Target, a bacterial GIY-YIG domain-containing protein: MYYFYILRCSDSSLYCGMTSNLEKRVGEHNSNSSKGAKYLRSKKPVVLVYSETFPDIKTAMNRELQIKRWTKDKKEALIKGDVELLKKL

Starting binder, a 123-residue nanobody (VHH): EVQLLESGGGEVQPGGSLRLSCAASGFTFSSRGMSWYRQAPGKQREWVSTILDKGGTFPAESVKGRFTISRDNAKNTLYLQMSSLRAEDTAVYYCARAVKIRGIYDINRALVWGQGTLVTVKP

Here is the predicted structure of the unmutated complex.
């Protein structure tokens, strides 16, 4: 089971990622260890604001690549669950 | 048993302010993040804001800059200071203990425990 996820950072920015173990990966991002993403080191703490599950890694990777290119407004609509707004953006 | 009792709702003019409170019991309040949610008639529940156990705050984009979440751990009380209120803020507001699974707060899995408090922004 694989996850696409979005974190809300302490500076209000969004970070998109993919993992096979959501709890472990977000824990690494919040920790003082080098296992978390370097981009997030100055942006802790973070909270999980969105996730999707996938049966295989290729589909999760494709979803991550797709959504990383979206504008902030489109990502925010996804997070809010506003399907109609998401379609317009 | 976890209990959350929201209060402070009422009617307000556009541009006005209200302060919501949530009295918490049945758990170690200071060790858990807390959240506010709202639900307008006929709409899905919407996350509003979260405050972590260590005090970090995370507002939803739609309320950023207008709503301030805070907590008083000595009184086991969560607050939401709302300002610059708009018609679209009309909803029943619920407080919830934020769901933390192995150190991760997930705003999509929060539990709602109270009956909520109604905020009505007059047209």
């Amino acid at each position: 089971m694989y996850y696409f996820y979005i974190l809300r950072c302490s500076d209000s920015s969004l970070y998109c990622g993919m993992t096979s173990n959501l709890e472990k990966r977000v824990g690494e991002h919040n920790s003082n260890s080098s296992k978390g993403a370097k981009y997030l080191r100055s942006k802790k703490p973070v909270v999980l604001v969105y996730s999707e599950t996938f049966p295989d890694i290729k589909t999760a990777m494709n979803r991550e690549l797709q959504i990383k290119r979206w504008t902030k407004d489109k990502k925010e609509a996804l997070i809010k669950g506003d399907v109609e707004l998401l379609k317009k953006l | 048993e976890v209990q959350l009792l929201e209060s402070g709702g009422g009617e307000v003019q556009p541009g006005g302010s209200l302060r919501l409170s949530c009295a918490a019991s049945g758990f170690t309040f200071s060790s858990r993040g807390m959240s506010w949610y709202r639900q307008a008639p006929g709409k899905q529940r919407e996350w509003v804001s979260t405050i972590l156990d260590k005090g970090g705050t995370f507002p939803a984009e739609s309320v950023k800059g207008r709503f301030t979440i805070s907590r008083d751990n000595a009184k086991n009380t969560l607050y939401l200071q709302m300002s610059s209120l708009r018609a679209e803020d009309t909803a029943v507001y619920y407080c919830a203990r934020a769901v933390k699974i192995r150190g991760i707060y997930d705003i999509n899995r929060a539990l709602v425990w109270g009956q909520g408090t109604l905020v009505t922004v007059k047209p």

The site comprises target strand residues within L7–S12 and V46–Y50, the loop residues S10 and P45, and helical surfaces at L22–N30 and K72–K80. The nanobody's CDR3 forms backbone hydrogen bonds with target L48 and reaches target E23 and V26. CDR2 lies against target R8 and P45–V47, while the framework meets target S12, K72, E76 and K80. Numbering is sequential along each chain and follows no antibody scheme.

Binding was never measured; all structures and outcomes here are computational predictions. Each candidate carries one change and is ranked against the parent, the best design up to that point.

R102->G in CDR3 renders the binder far more potent in predicted binding. The arginine forms a salt bridge with target E23, whereas glycine only grazes target E23, V26, G27 and N30. Binder I101, however, gains contact with target L22, suggesting that a close fit against this helix is worth more than the charge pair. The change is carried forward.

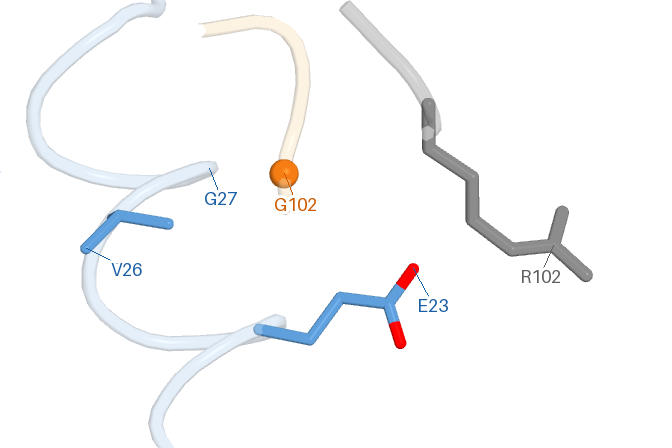
R102->G near target E23, V26 and G27, with the old binder laid onto the new pose, the old side chain gray, the new residue orange and target residues blue. Only one of the repeated predictions is pictured each time, with dashes for its possible hydrogen bonds; the description keeps to bonds found in a majority of the models.

If N108->Y is made in CDR3, the binder is expected to bind far worse. The asparagine lightly brushes target L48–S51, and the tyrosine candidate cannot be placed reliably on the target. A large ring may not fit beside this strand, and N108 stays.

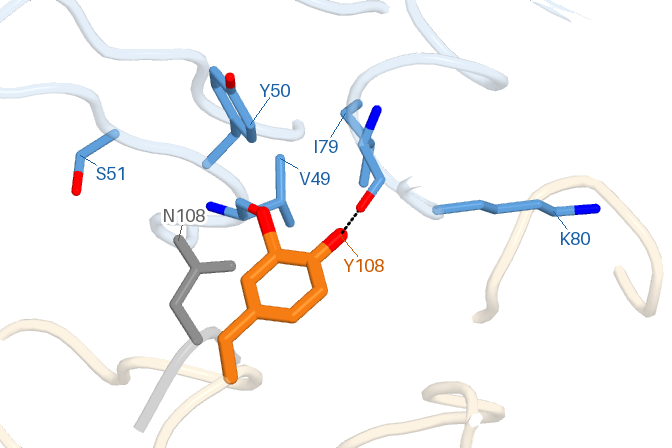
N108->Y with target V49, Y50, S51, I79 and K80.

Candidate F58->H, in CDR2, shows a large loss in predicted affinity. The phenylalanine rests against target R8, S10, P45, V46 and V47, while histidine yields no dependable model of the complex. A smaller, more polar ring is plausibly a poor match for the proline and valines. The parent is retained.

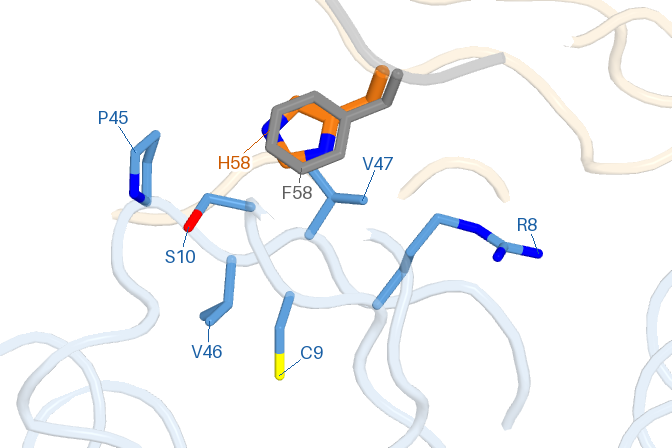
F58->H with target R8–S10 and P45–V47.

With I107->V in CDR3, the parent is predicted to be outperformed. Valine preserves the backbone hydrogen bond with target L48 and the packing on target V49, and adds contact with target V47. Its shorter side chain, still branched at the beta carbon as strands favor, may sit more neatly here. This candidate becomes the parent.

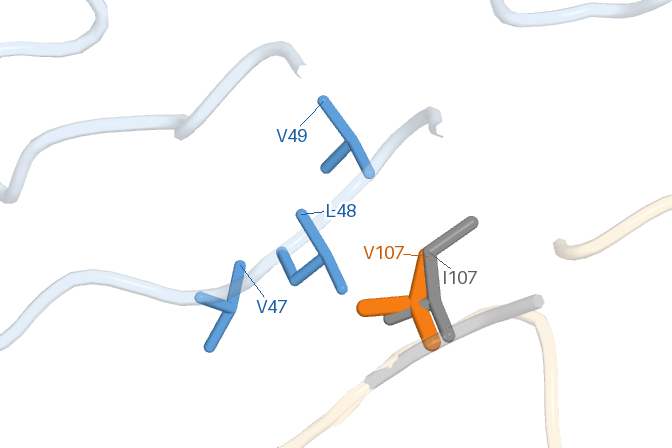
I107->V with target V47, L48 and V49.

A110->G in CDR3 leaves predicted binding about as strong as before. Neither residue makes a lasting contact with the target, so the alanine methyl group appears to contribute little. The parent keeps A110.

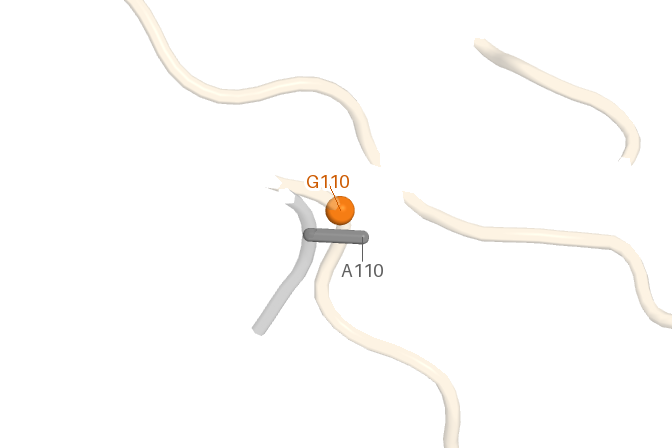
A110->G, with no target residue close enough to be drawn.

If I104->V is made in CDR3, the binder is expected to bind about equally well. Valine still touches target V26, N30, V46 and V47, though it no longer reaches target L48. The remaining, mostly hydrophobic packing seems sufficient, but the change is not adopted.

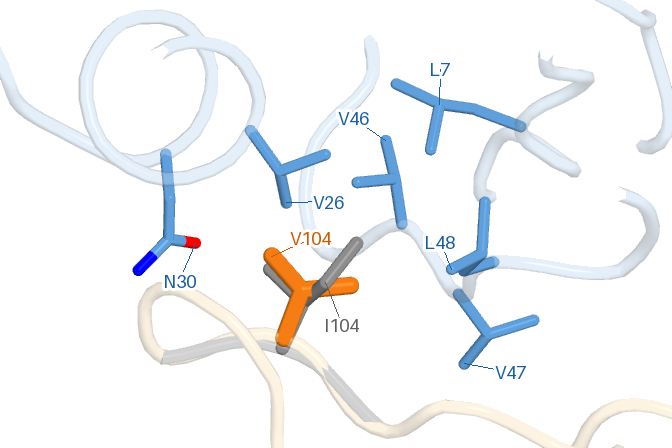
I104->V with target L7, V26, N30 and V46–L48.

Candidate L111->D, in CDR3, shows a gain in computed affinity. Neither side chain engages the target steadily, but elsewhere binder E61 gains a salt bridge with target K72. The effect is presumably indirect, and the contacts do not reveal how it arises. D111 joins G102 and V107 in the parent.

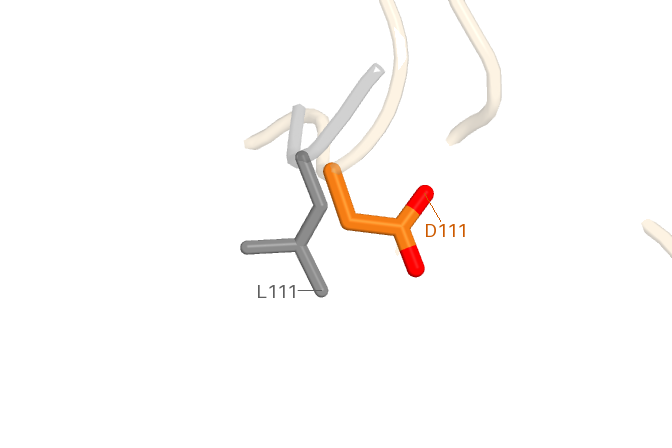
L111->D, with no target residue near enough to appear.

If the reversion G102->R goes ahead, the parent is predicted to be the better binder by far. Arginine packs against target E23, where glycine only skims the helix, but binder I101 loses target L22 and binder I104 loses target L48. This supports the inference that a long side chain here holds its hydrophobic neighbors away from the target. G102 is kept.

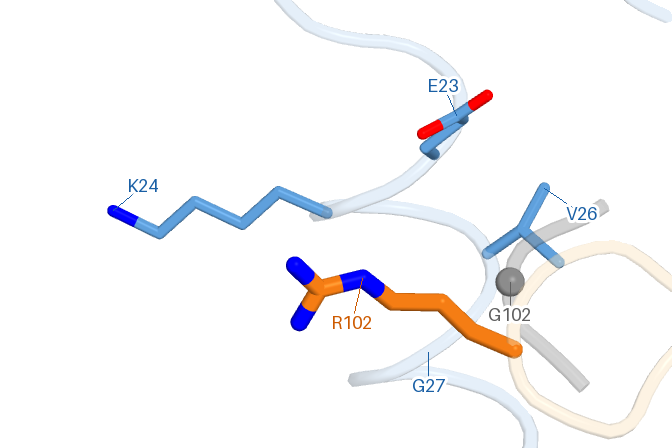
G102->R with target E23, K24, V26 and G27.

I101->D in CDR3 renders the binder far less potent in modelled binding. Isoleucine lies against target L22 and E23; aspartate gives up the leucine and brings a negative charge next to the glutamate, a likely source of repulsion. Binder E46, E61 and I104 also lose their contacts with target K80, K72 and V47, respectively. The change is discarded.

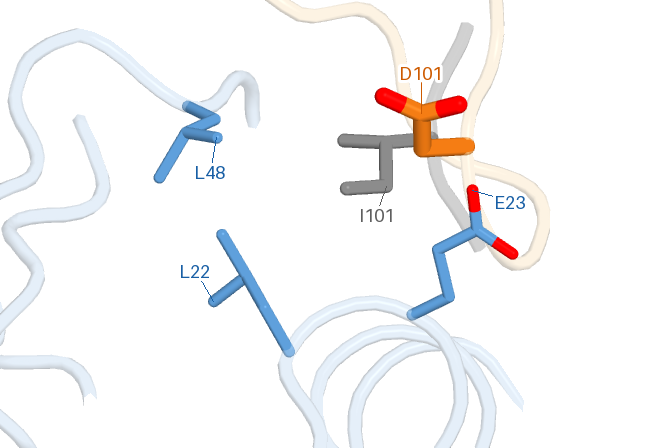
I101->D with target L22, E23 and L48.

If V107->L is made, the binder is expected to bind worse. Leucine retains the packing on target V47 and V49 and the backbone bond with target L48. In the framework, however, binder W47 loses target V49, and binder E61 loses its salt bridge with target K72. Since valine also ranks above isoleucine, extra bulk here may shift the nanobody on the target. V107 remains.

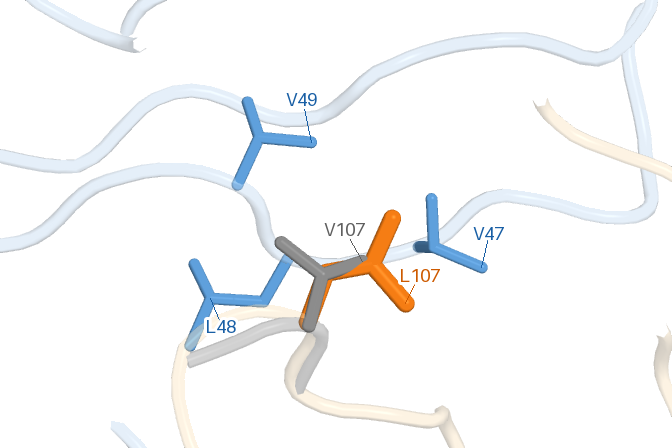
V107->L with target V47, L48 and V49.

Candidate F58->Q shows a loss in predicted affinity. Glutamine still contacts target R8 and V47, but exchanges packing on target P45 and V46 for hydrogen bonds to the backbone of target C9 and P45. These bonds apparently do not make up for the nonpolar ring, and the parent stands.

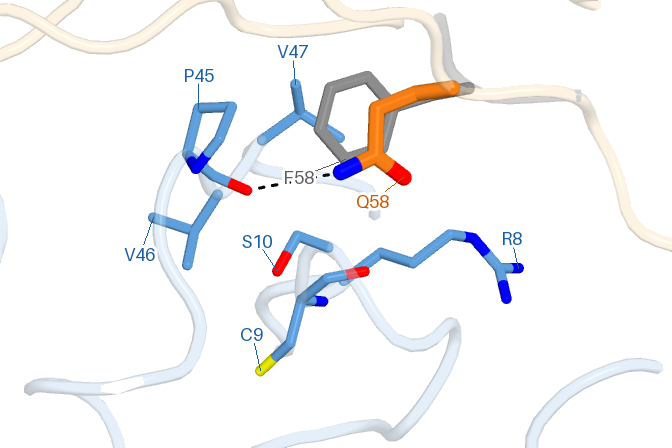
F58->Q with target R8–S10 and P45–V47.

With G33->A in CDR1, the parent is predicted to remain the better binder. Neither residue has a persistent target contact. Binder G102 gains a backbone hydrogen bond with target G27, while the salt bridge from binder E61 to target K72 disappears. The added methyl group may rearrange the binder's loops, although the contacts do not establish a cause. G33 is retained.

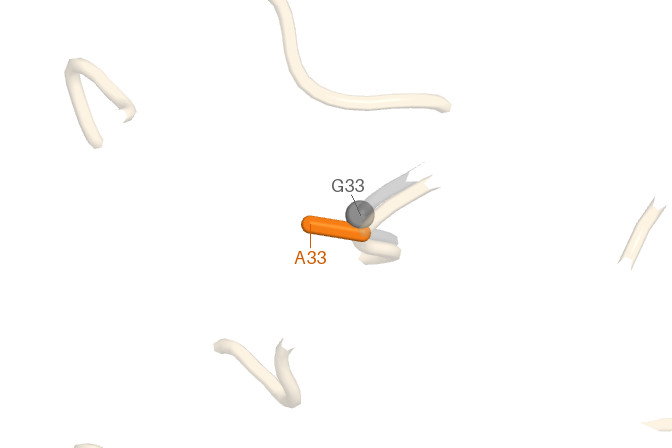
G33->A, with no target residue within drawing range.

G102->M renders the binder far less potent in predicted binding. Methionine replaces glycine's glancing contacts with packing on target E23, and again binder I101 parts from target L22 and binder I104 from target L48. Because an uncharged residue reproduces the effect of arginine, size is a likelier cause than charge. The parent is unchanged.

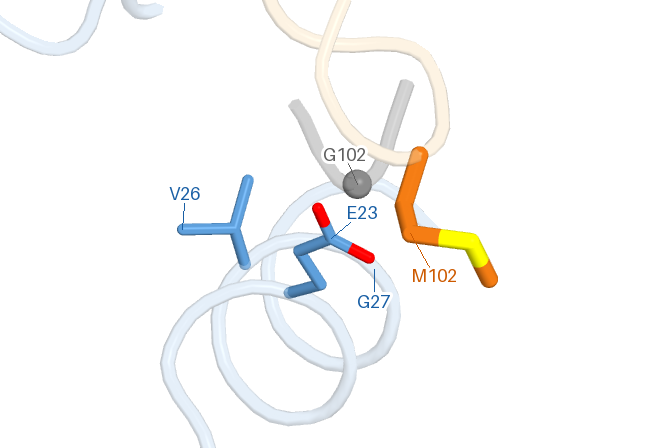
G102->M with target E23, V26 and G27.

If D106->Y is made in CDR3, the binder is expected to bind far worse. The aspartate lies against target L48, within the stretch of CDR3 that pairs with the target strand. The tyrosine candidate has no trustworthy bound arrangement, so its contacts cannot explain the result. D106 stays.

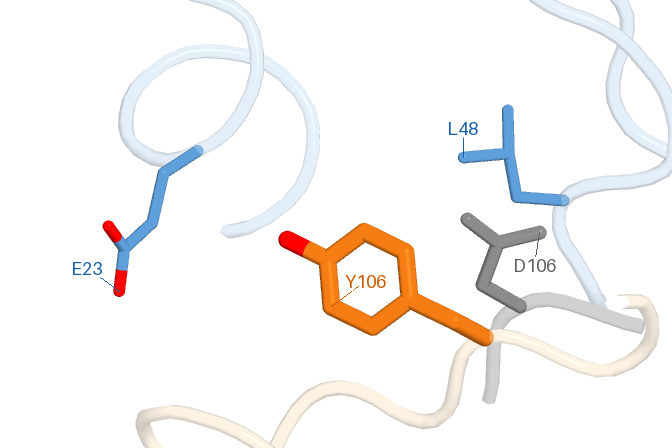
D106->Y, laid onto the earlier design's pose, with target E23 and L48.

Candidate D106->M shows a large loss in computed affinity. Methionine also touches target L48, but binder E46 loses target K80 and binder W47 loses target V49. Taken with tyrosine, this suggests that a short or acidic residue helps set the shape of CDR3, despite its hydrophobic partner. The change is not carried forward.

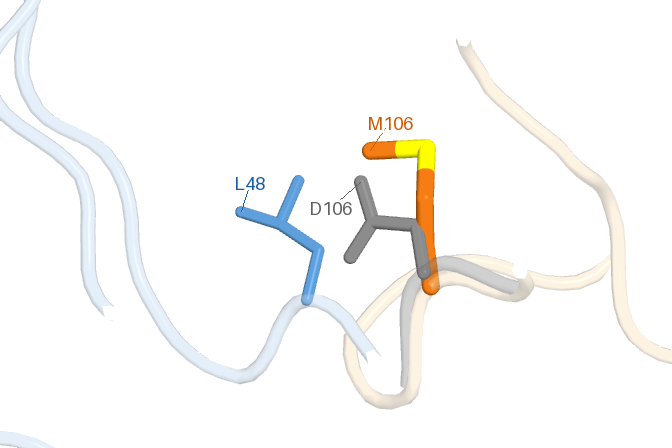
D106->M with target L48.

If F58->Y goes ahead, the parent is predicted to be roughly matched. Tyrosine keeps the contacts with target R8 and V47, and trades packing on target P45 and V46 for a hydrogen bond to the P45 backbone. Set beside histidine and glutamine, this points to the six-membered aromatic ring as the useful feature. The parent keeps F58.

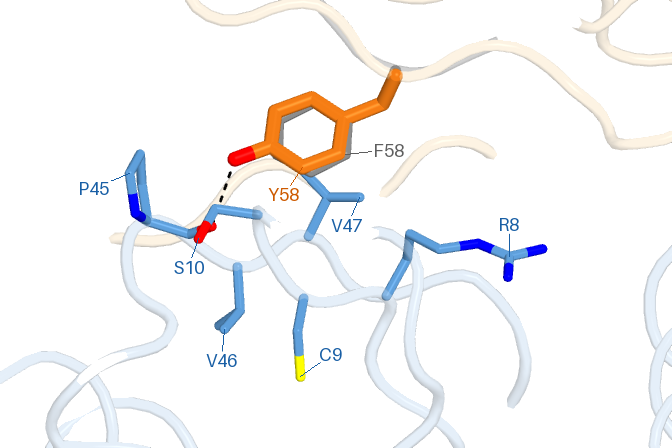
F58->Y with target R8–S10 and P45–V47.

G102->H renders the binder less potent in modelled binding. Unlike glycine, histidine packs on target L22 and E23, and binder I101 loses both. Taking over these contacts may explain why it costs less than arginine or methionine, yet all three appear to displace I101. Glycine is retained.

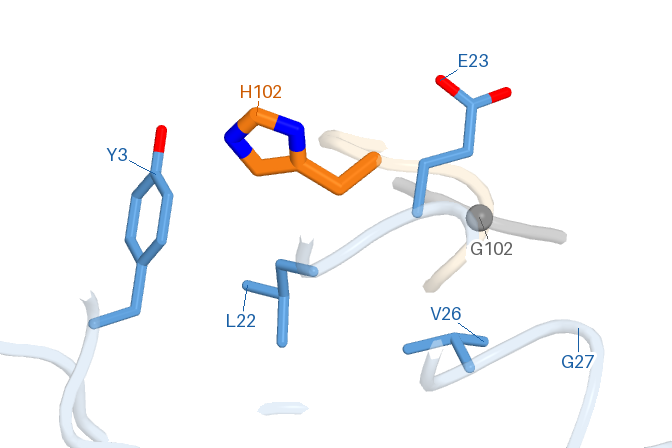
G102->H with target Y3, L22, E23, V26 and G27.

The highest-ranked design combines R102->G, I107->V and L111->D. It is predicted to bind far better than the starting nanobody, and its interface is modelled with confidence.

Final binder: EVQLLESGGGEVQPGGSLRLSCAASGFTFSSRGMSWYRQAPGKQREWVSTILDKGGTFPAESVKGRFTISRDNAKNTLYLQMSSLRAEDTAVYYCARAVKIGGIYDVNRADVWGQGTLVTVKP

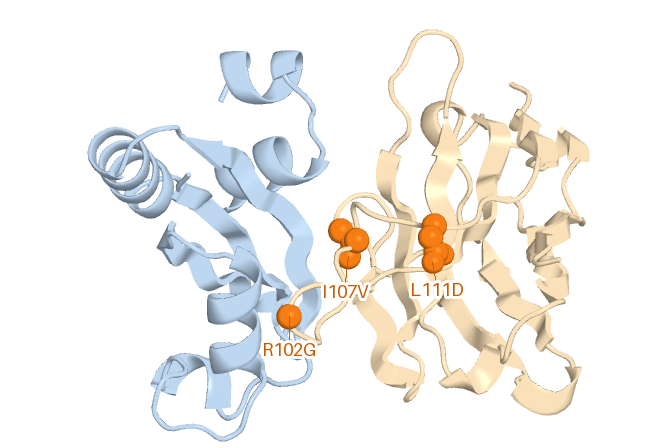
The whole final complex, with the target pale blue, the binder pale orange and the side chains that differ from the start as orange spheres.

The predictions favor a binder whose CDR3 hydrogen-bonds to the target strand, with binder Y105 and V107 bonding to the backbone of target L48 and binder N108 to that of target V49. Branched hydrophobic side chains supply the nearby packing: binder I101 against target L22 and E23, isoleucine or valine at 104 between helix and strand, and valine at 107 against target V47 and V49. Glycine at binder 102 appears to leave room for this fit, and aspartate is preferred to leucine at 111 without steady contact of its own. In CDR2, position 58 favors phenylalanine or tyrosine against target R8 and P45–V47. The framework contributes contacts from binder E46, W47, E61 and K64 to target K80, V49, R8/K72 and S12, respectively, though these positions are not varied.

On the binder, the predictions argue against a negative charge at 101, bulky residues at 102, tyrosine or methionine at 106, residues larger than valine at 107, tyrosine at 108, histidine or glutamine at 58, and alanine at 33. An added salt bridge or hydrogen bond appears to be a poor trade on this surface when it costs hydrophobic packing.